The target is 2,3-bisphosphoglycerate-dependent phosphoglycerate mutase from Pleomorphomonadaceae.

Target sequence: MLDRLVPGEVSKAIRSAVALPMVFIRHGETDWNAALRLQGQTDIPLNDKGRGQARRNGQTLKTHLEDRGIAPSAFRFFASPMARARETMQIVAGELGIDPAAISYDDRLKEITFGTWEGFSMAEIETTRPQEFEPRRADPFNHRPPGGESYADLMARTAHWLAAIDGPAVIVSHGAVSRVFRAILQRIPVEELMELSVPQKRFFAWDGQEGRWI

Starting minibinder, the first parent sequence: MIEKIYEEKKKELKETLKRYMDFLETAYKYDIPVPISELREIYDAFMDDLEDAREYAKKTENAEKKLKKLEKYKKIFEEIYKKVKKRSEEYYKQ

Here is the predicted structure of the unmutated complex.
């Protein structure tokens, strides 16, 4: 699949990158998460519950690394620049004692944009804009909402980011990014993407061969 | 201290449960299919709150009783969730 989405040198670089230990943390809850509203690249901040989720993930990651004798400084820290991801990473970094200046923010880690669908639930789009929704129902991987991105677009930019990492990484990003990231690591068929779990109170720990939710 | 945190997590879980039960029961009652990605979001949000409450319950006195109560909430949620999910999957495969 990746060979059809990215240049061959990117696909080759990913083979080395997937052997690296990685931690993927989805940002904490926003009010739009709670309301099932598509956020995409609309810059909605964490709510109070979301800040608690970020703190829990930071505390759990700290314990996880301590139990394995791993210093947090063994990892580089990357985040989406969006407010909800930025604040999640700042909270996680605080729990780990990581200097905020060491965090790398990358636009390629931003959430998939849903274009004009942002602000509505998927169910509302299906009901009120059925002609726009039907192509997504038929092909969710390749469909682009008006003014938006497809999952294929997202997987390509995520792959470009992944190809550039050269050491263990902690990543704070978004739900759709989590799905494509794990599909690359675990070679999950694209037909299964929409059913992948994207919890906000647990993080995905990848050891180079297997992933676990913690 | 730990009892207070548990009660906060249980309150969060009950609020999430009420919100999504209202949504799912309405969808089921009126035979409204729910997009699979939206069902995944609902399930993950509920399970996040459930597991958080379970973690704190284990640290309290009477943990077994608290865990049993949390399991009742899970059963209530999963009963309607599975019905809506099954019907939605059948709808979207057409």
């Amino acid at each position: 699949m990746l060979d059809r989405l990215v240049p061959g040198e990117v696909s080759k670089a990913i083979r080395s990158a997937v052997a690296l230990p990685m931690v993927f943390i989805r940002h904490g809850e926003t009010d739009w998460n709670a309301a099932l509203r598509l956020q995409g690249q609309t810059d909605i901040p964490l709510n109070d519950k979301g800040r608690g989720q970020a703190r829990r993930n930071g505390q759990t990651l700290k314990t996880h690394l301590e139990d394995r004798g791993i210093a947090p400084s063994a990892f580089r820290f990357f985040a989406s620049p969006m407010a909800r991801a930025r604040e999640t990473m700042q909270i996680v970094a605080g729990e780990l004692g990581i200097d905020p200046a060491a965090i790398s923010y990358d636009d390629r880690l931003k959430e998939i944009t849903f274009g004009t669908w942002e602000g509505f639930s998927m169910a509302e789009i299906e009901t009120t804009r059925p002609q726009e929704f039907e192509p997504r129902r038929a092909d969710p991987f390749n469909h682009r909402p008006p003014g938006g991105e497809s999952y294929a677009d997202l997987m390509a930019r995520t792959a470009h980011w992944l190809a550039a990492i050269d050491g263990p990484a902690v990543i704070v990003s978004h739900g759709a990014v989590s799905r494509v990231f794990r599909a690359i690591l675990q070679r999950i068929p694209v037909e299964e993407l929409m059913e992948l779990s994207v919890p906000q109170k647990r993080f995905f720990a990848w050891d180079g061969q297997e992933g676990r939710w913690i | 201290m730990i009892e207070k945190i548990y009660e906060e997590k249980k309150k969060e879980l009950k609020e999430t449960l009420k919100r999504y039960m209202d949504f799912l029961e309405t969808a089921y009652k009126y035979d409204i299919p729910v997009p699979i990605s939206e069902l995944r979001e609902i399930y993950d949000a509920f399970m996040d709150d459930l597991e958080d409450a379970r973690e704190y319950a284990k640290k309290t006195e009477n943990a077994e009783k608290k865990l049993k109560k949390l399991e009742k909430y899970k059963k209530i949620f999963e009963e309607i969730y599975k019905k809506v999910k099954k019907r939605s999957e059948e709808y979207y495969k057409q």

All structures and binding effects described here are computed rather than measured, and they could be wrong.

The first mutant makes three swaps on the binder's second helix: glutamate 41 to asparagine, aspartate 49 to leucine and glutamate 55 to lysine. In the parent sequence, Glu41 forms a salt bridge with target Arg26, Asp49 with target Lys49 and Lys201, and Glu55 with target Arg56. Do these swaps together help or hurt predicted binding?

Result: They hurt, by a wide margin in the prediction, and the parent sequence stays. The model no longer settles on a reliable way of docking, so there are no new contacts to read. A likely reason is lost charge pairing: all three acids face basic target residues, and none of the replacements is acidic. The trial can't say which swap matters most.

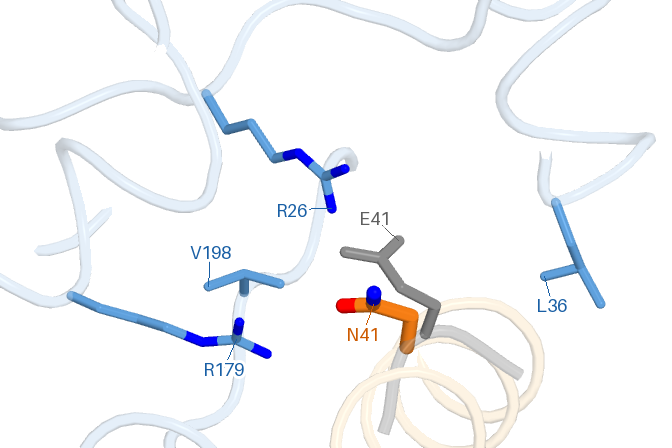
Binder glutamate 41 to asparagine, laid onto the earlier design's pose, with the old side chain gray, the new one orange and target residues Arg26, Leu36, Arg179 and Val198 blue. Throughout, dashed lines are the polar contacts of just the one model drawn; the discussion ignores those that don't recur across predictions.

The next mutant swaps tyrosine 28 to arginine, late in the first helix, and serine 37 to glutamate, near the start of the second. Tyr28 has no steady contact with the target, while Ser37 only grazes target Met122, Arg179 and Met194. Does the pair bring about stronger predicted binding than that of the parent sequence?

Result: Yes, plainly stronger binding is predicted, and both swaps carry forward. Glu37 now lies against target Met122 and Met194 and forms a salt bridge with target Arg136. Arg28 still touches nothing steadily. The new charge pair probably accounts for much of the gain, though the swaps aren't tested apart.

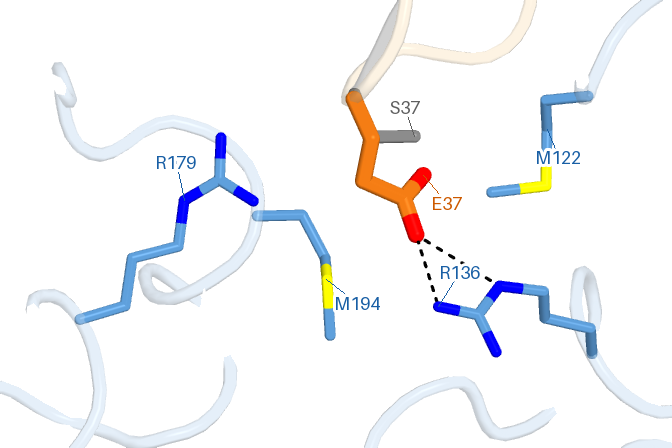
Binder serine 37 to glutamate, with target residues Met122, Arg136, Arg179 and Met194.

Now take proline 35 to leucine, in the loop before the second helix, with glutamate 38 to lysine and glutamine 94 to tyrosine at the chain's end. Pro35 packs against target Met122, Ala123 and Phe133. Glu38 packs on target Leu36, Met122 and Ala123 and hydrogen-bonds to the backbone of the last two. Gln94 has no steady contact. What's the predicted verdict on this mutant?

Result: Unfavourable, with much weaker binding predicted, so the parent sequence is kept. The docking is too uncertain to give trustworthy new contacts. Reversing the charge at position 38 may be part of the trouble, but the three swaps can't be separated here.

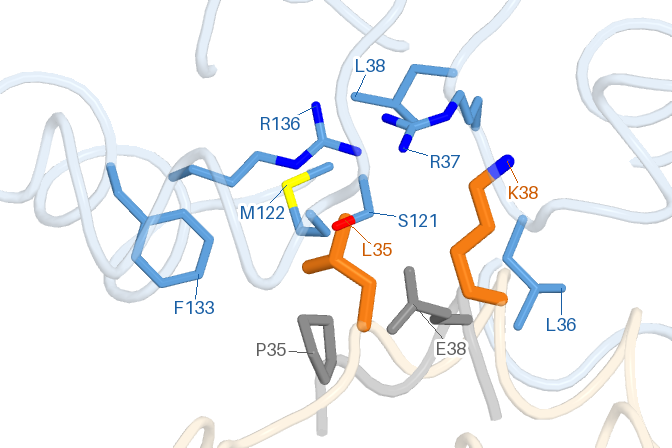
Binder proline 35 to leucine and glutamate 38 to lysine, with target residues including Leu36, Ser121, Met122 and Phe133.

A single swap follows: aspartate 49 to glutamate, on the second helix. Asp49 forms a salt bridge with target Lys49, and glutamate keeps the charge on a longer side chain. Is this mutant expected to increase the affinity of the binder for the target?

Result: No; a plain decrease is expected, and aspartate stays. Glu49 reaches both target Lys49 and Lys201, yet elsewhere binder Glu37 loses its packing on target Met122. The extra length perhaps disturbs the fit, since the charge itself is unchanged.

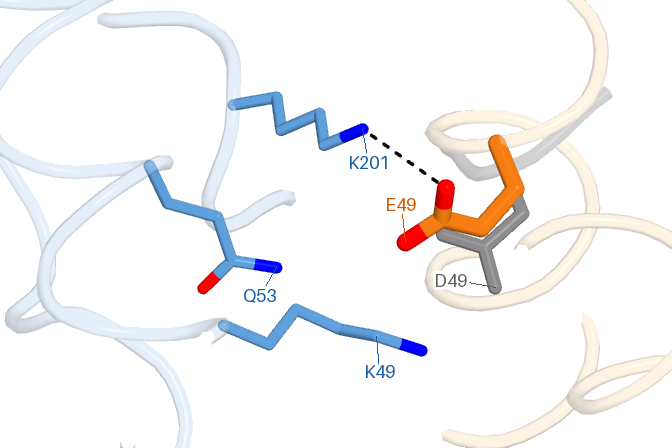
Binder aspartate 49 to glutamate, with target residues Lys49, Gln53 and Lys201.

The next mutant swaps arginine 19 to tryptophan, on the first helix, and isoleucine 36 to tyrosine, at the start of the second. Arg19 hydrogen-bonds to the backbone of target Ala34 and packs on that residue, while Ile36 packs on target Met194. Predict the consequence for target engagement.

Result: Probably weaker engagement, by a plain margin, and neither swap is kept. Trp19 retains the hydrogen bond but not the packing. Tyr36 has no steady contact, and binder Glu38 no longer packs on target Leu36. The larger aromatic rings may simply fit poorly, though the blame can't be divided between them.

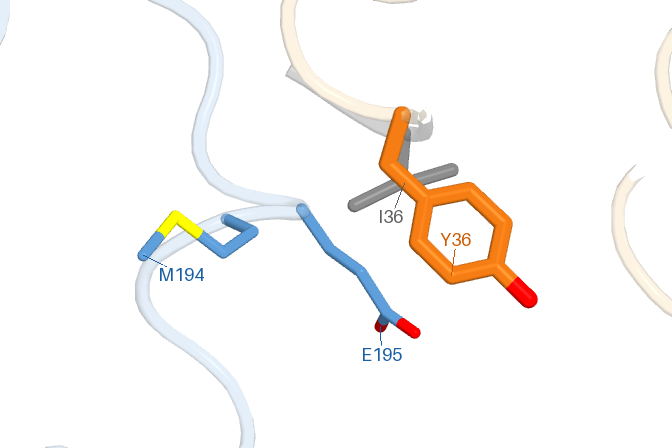
Binder isoleucine 36 to tyrosine, with target residues Met194 and Glu195.

Three more swaps fall on the second helix: glutamate 37 to phenylalanine, glutamate 38 to arginine and isoleucine 42 to histidine. Glu37 pairs with target Arg136 and packs on Met122 and Met194. Glu38 packs on target Leu36, Met122 and Ala123, with hydrogen bonds to the backbone of the last two. Ile42 packs on target Leu36. Tell me plainly whether this mutant helps or harms the binder's predicted binding.

Result: It harms it, and the predicted loss is large, so the parent sequence stands. No dependable docked arrangement emerges. Removing two acids and a greasy side chain together probably strips away too much, but no one swap can be singled out.

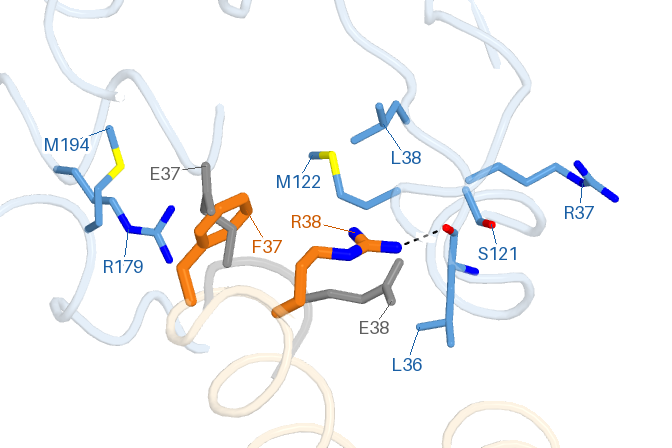
Binder glutamate 37 to phenylalanine and glutamate 38 to arginine, with target residues including Leu36, Ser121, Met122, Arg179 and Met194.

On the first helix, phenylalanine 23 packs on target Ala123. Does swapping it to lysine help or hurt predicted binding?

Result: It helps, plainly, in the prediction, and Lys23 carries forward. The lysine packs on target Leu36 instead, while binder Arg40 loses its packing on target Leu196. These contacts don't really explain the gain; perhaps a long, partly greasy chain with a polar end suits this spot better than a bulky ring.

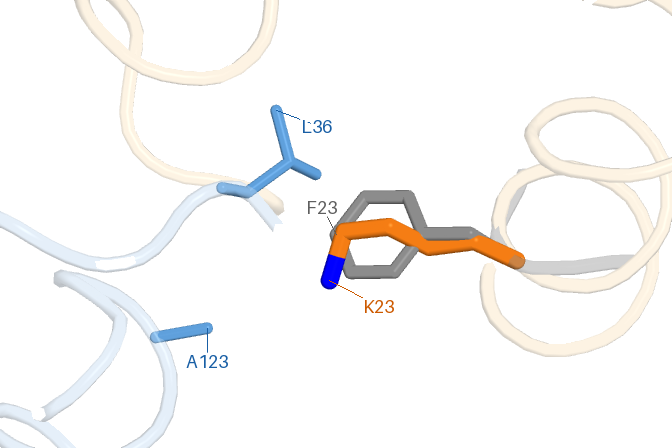
Binder phenylalanine 23 to lysine, with target residues Leu36 and Ala123.

Back on the second helix, a mutant combines glutamate 38 to aspartate, aspartate 52 to arginine and glutamate 55 to phenylalanine. Glu38 packs on target Leu36 and Ala123 and hydrogen-bonds to the backbone of Met122 and Ala123. Asp52 forms a salt bridge with target Lys201, and Glu55 with target Arg56. Does the mutant bring about stronger predicted binding than that of the parent sequence?

Result: No, predicted binding weakens greatly, and none of the swaps is kept. The docking becomes unreliable. Arginine 52 would put a positive charge near target Lys201, a likely source of repulsion, but the other swaps could matter as much.

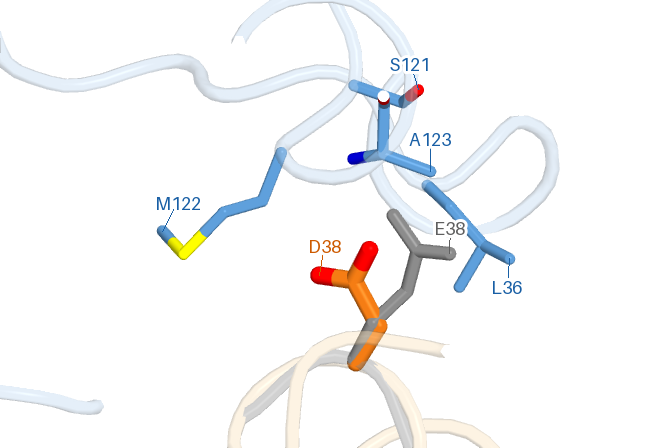
Binder glutamate 38 to aspartate, laid onto the earlier design's pose, with target residues Leu36, Ser121, Met122 and Ala123.

Two residues without steady target contacts change next: glutamate 25 to arginine on the first helix and glutamate 51 to aspartate on the second. What's the predicted verdict on this mutant?

Result: Neutral. Predicted binding is about unchanged, and the parent sequence remains. Arg25 still has no steady contact, whereas Asp51 gains a salt bridge with target Arg202. That new pair may add little because it lies at the margin of the interface.

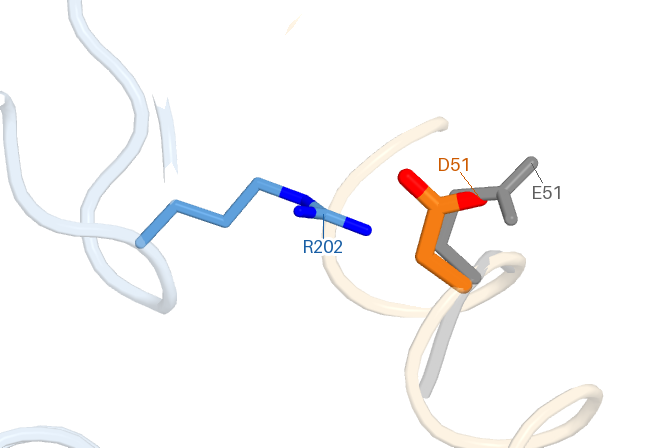
Binder glutamate 51 to aspartate, with target residue Arg202.

Lysine 29, near the end of the first helix, has no steady target contact. Is swapping it to arginine expected to increase the affinity of the binder for the target?

Result: No; essentially no change is expected, and lysine stays. Arg29 makes no steady contact either. The swap keeps the positive charge and sits away from the target, which fits the flat result.

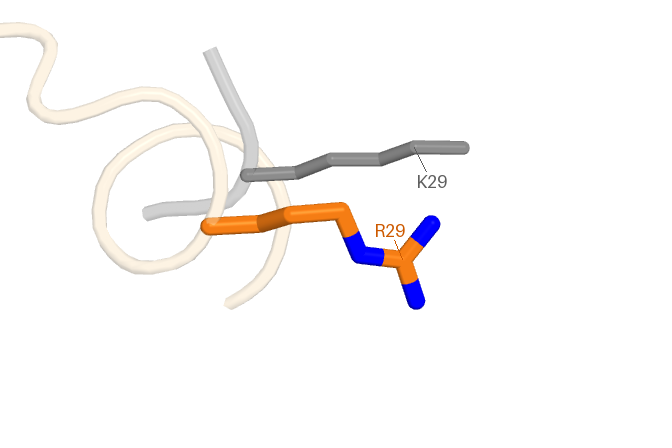
Binder lysine 29 to arginine, with no target residue close enough to be drawn.

The same lysine 29 to arginine swap now comes with aspartate 44 to asparagine, on the second helix. Asp44 packs on and hydrogen-bonds to target Ser197, and also hydrogen-bonds to the backbone of target Val198. Predict the consequence for target engagement.

Result: Probably no real change in engagement, and neither swap carries forward. Asn44 keeps its contacts with target Ser197 but loses the bond to Val198. Asparagine is close to aspartate in size and still polar, which may be why the loss costs so little.

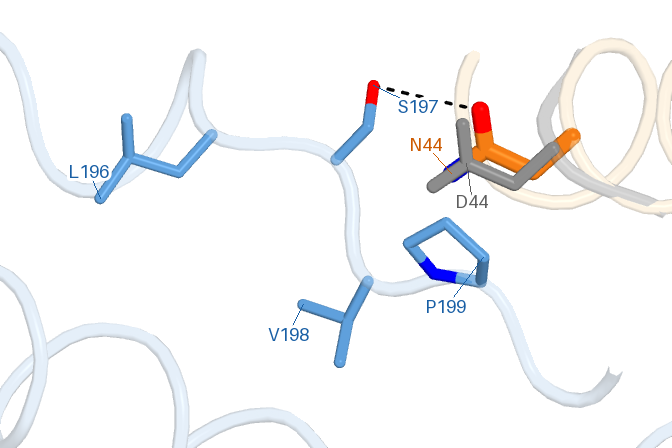
Binder aspartate 44 to asparagine, with target residues Leu196, Ser197, Val198 and Pro199.

Asparagine 44 returns, this time with arginine 40 to methionine and aspartate 52 to glutamate, all on the second helix. Arg40 packs on target Ser197 and hydrogen-bonds to it and to the backbone of Glu195. Asp44 has the contacts just described, and Asp52 packs on and forms a salt bridge with target Lys201. Tell me plainly whether this mutant helps or harms the binder's predicted binding.

Result: It helps, plainly, in the prediction, and all three swaps carry forward. Met40 packs on target Glu195 and Ser197, Asn44 only packs on Ser197, and Glu52 forms salt bridges with both Arg56 and Lys201. Glutamate's extra reach to a second basic residue is one plausible reason, but the gain belongs to the trio.

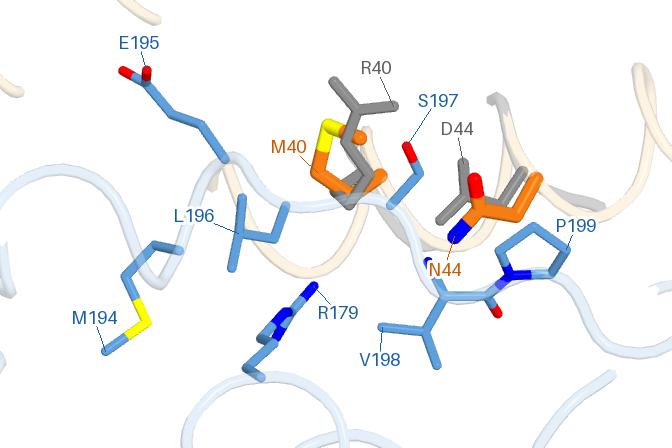
Binder arginine 40 to methionine and aspartate 44 to asparagine, with target residues including Met194, Glu195, Ser197 and Val198.

Next come glutamate 37 to arginine and, on the third helix, lysine 93 to leucine. Glu37 forms a salt bridge with target Arg136 and packs on Met122 and Met194; Lys93 forms one with target Glu195. Does this mutant help or hurt predicted binding?

Result: It hurts badly in the prediction, and the parent sequence is kept. Arg37 shifts to target Leu38, and Leu93 hardly meets Glu195. Binder Glu38 also loses its hydrogen bond to target Ser121. Two salt bridges vanish together, the likeliest cause, though their shares are unknown.

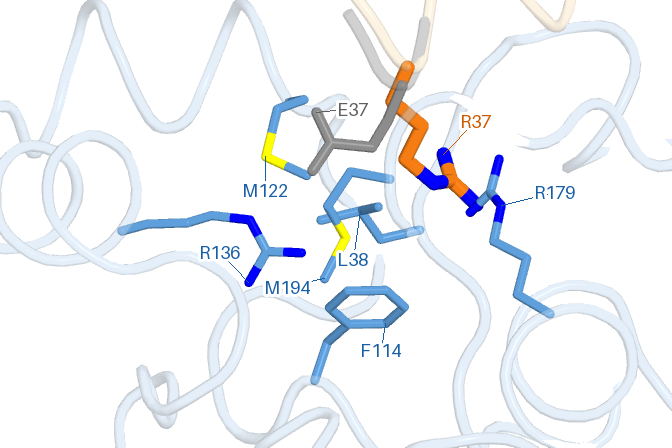
Binder glutamate 37 to arginine, with target residues including Leu38, Met122, Arg136, Arg179 and Met194.

Proline 35, in the loop, packs on target Met122 and Ala123. Does swapping it alone to arginine bring about stronger predicted binding than that of the parent sequence?

Result: No, predicted binding weakens greatly, and proline stays. Arg35 packs on target Met122 and Phe133 and even gains a salt bridge with Glu126. Yet binder Glu37 loses its salt bridge with Arg136, and Glu38 its contacts with Ser121 and Ala123. The long, charged side chain probably disturbs its neighbours more than its new bond repays.

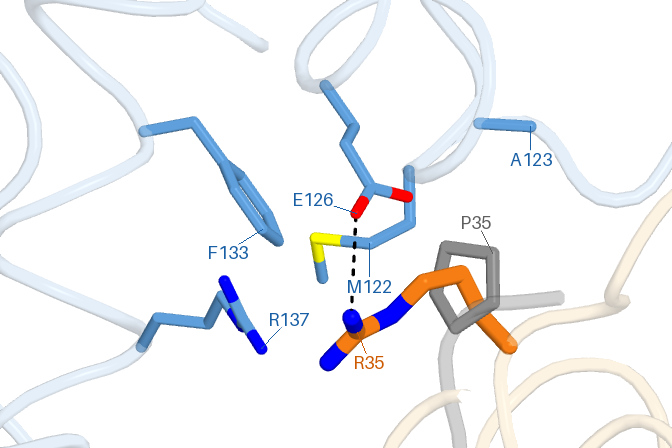
Binder proline 35 to arginine, with target residues Met122, Ala123, Glu126, Phe133 and Arg137.

Another mutant swaps tyrosine 20 to aspartate and tyrosine 30 to lysine, both on the first helix, and glutamate 55 to aspartate on the second. Tyr20 packs on target Leu36 and hydrogen-bonds to the backbone of Ala34. Tyr30 has no steady contact, and Glu55 forms a salt bridge with target Arg56. What's the predicted verdict?

Result: Unfavourable, with plainly weaker binding predicted, so nothing changes in the parent sequence. Asp20 has no steady contact, Lys30 gains none, and Asp55 keeps its salt bridge. Losing the aromatic ring at position 20 is the likeliest cause, though the swaps come together.

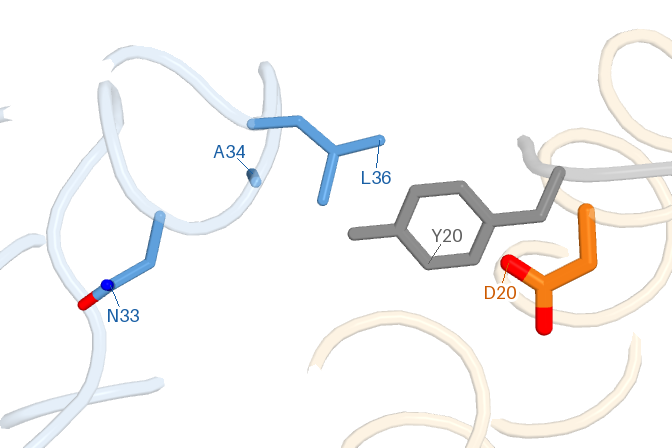
Binder tyrosine 20 to aspartate, with target residues Asn33, Ala34 and Leu36.

The best design overall is therefore the parent sequence left standing, predicted to bind far better than the start. It carries arginine 28, glutamate 37, lysine 23, methionine 40, asparagine 44 and glutamate 52.

Final sequence: MIEKIYEEKKKELKETLKRYMDKLETARKYDIPVPIEELMEIYNAFMDDLEEAREYAKKTENAEKKLKKLEKYKKIFEEIYKKVKKRSEEYYKQ

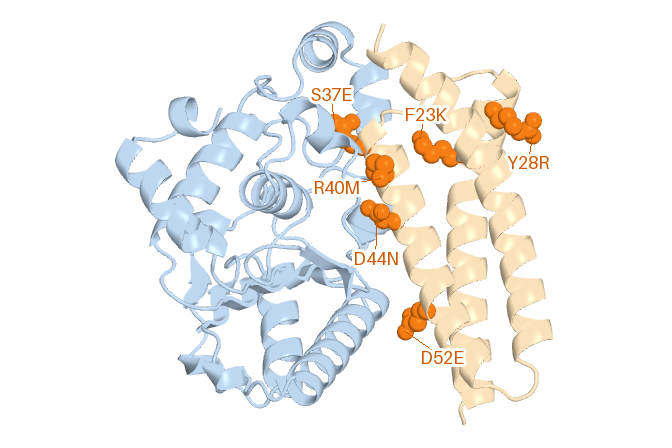
The whole final complex, with the target pale blue, the binder pale orange and the side chains that differ from the start shown as orange spheres.

What does this target want from a binder? The predictions favor a second helix rich in acids, facing the target's basic residues. Glutamate suits position 37, beside Arg136; phenylalanine and arginine there both appear in failing mutants, though never alone. Aspartate suits position 49, where even glutamate does worse by itself. Acids at 41, 52 and 55 match Arg26, Lys201 and Arg56, but evidence against their replacements comes only from combined swaps.

The predictions also favor a compact, nonpolar residue at 35: arginine alone is costly, and leucine fails in company. Keeping glutamate at 38 looks prudent, since lysine, arginine and aspartate all sit in failing combinations. Tyrosine 20 and isoleucine 36 and 42 seem worth keeping for their packing, with the same doubt. Lysine works at 23, and methionine at 40 is acceptable within a winning trio. Avoid placing positive charge against the basic patch, and don't count on one new salt bridge to rescue a disturbed fit.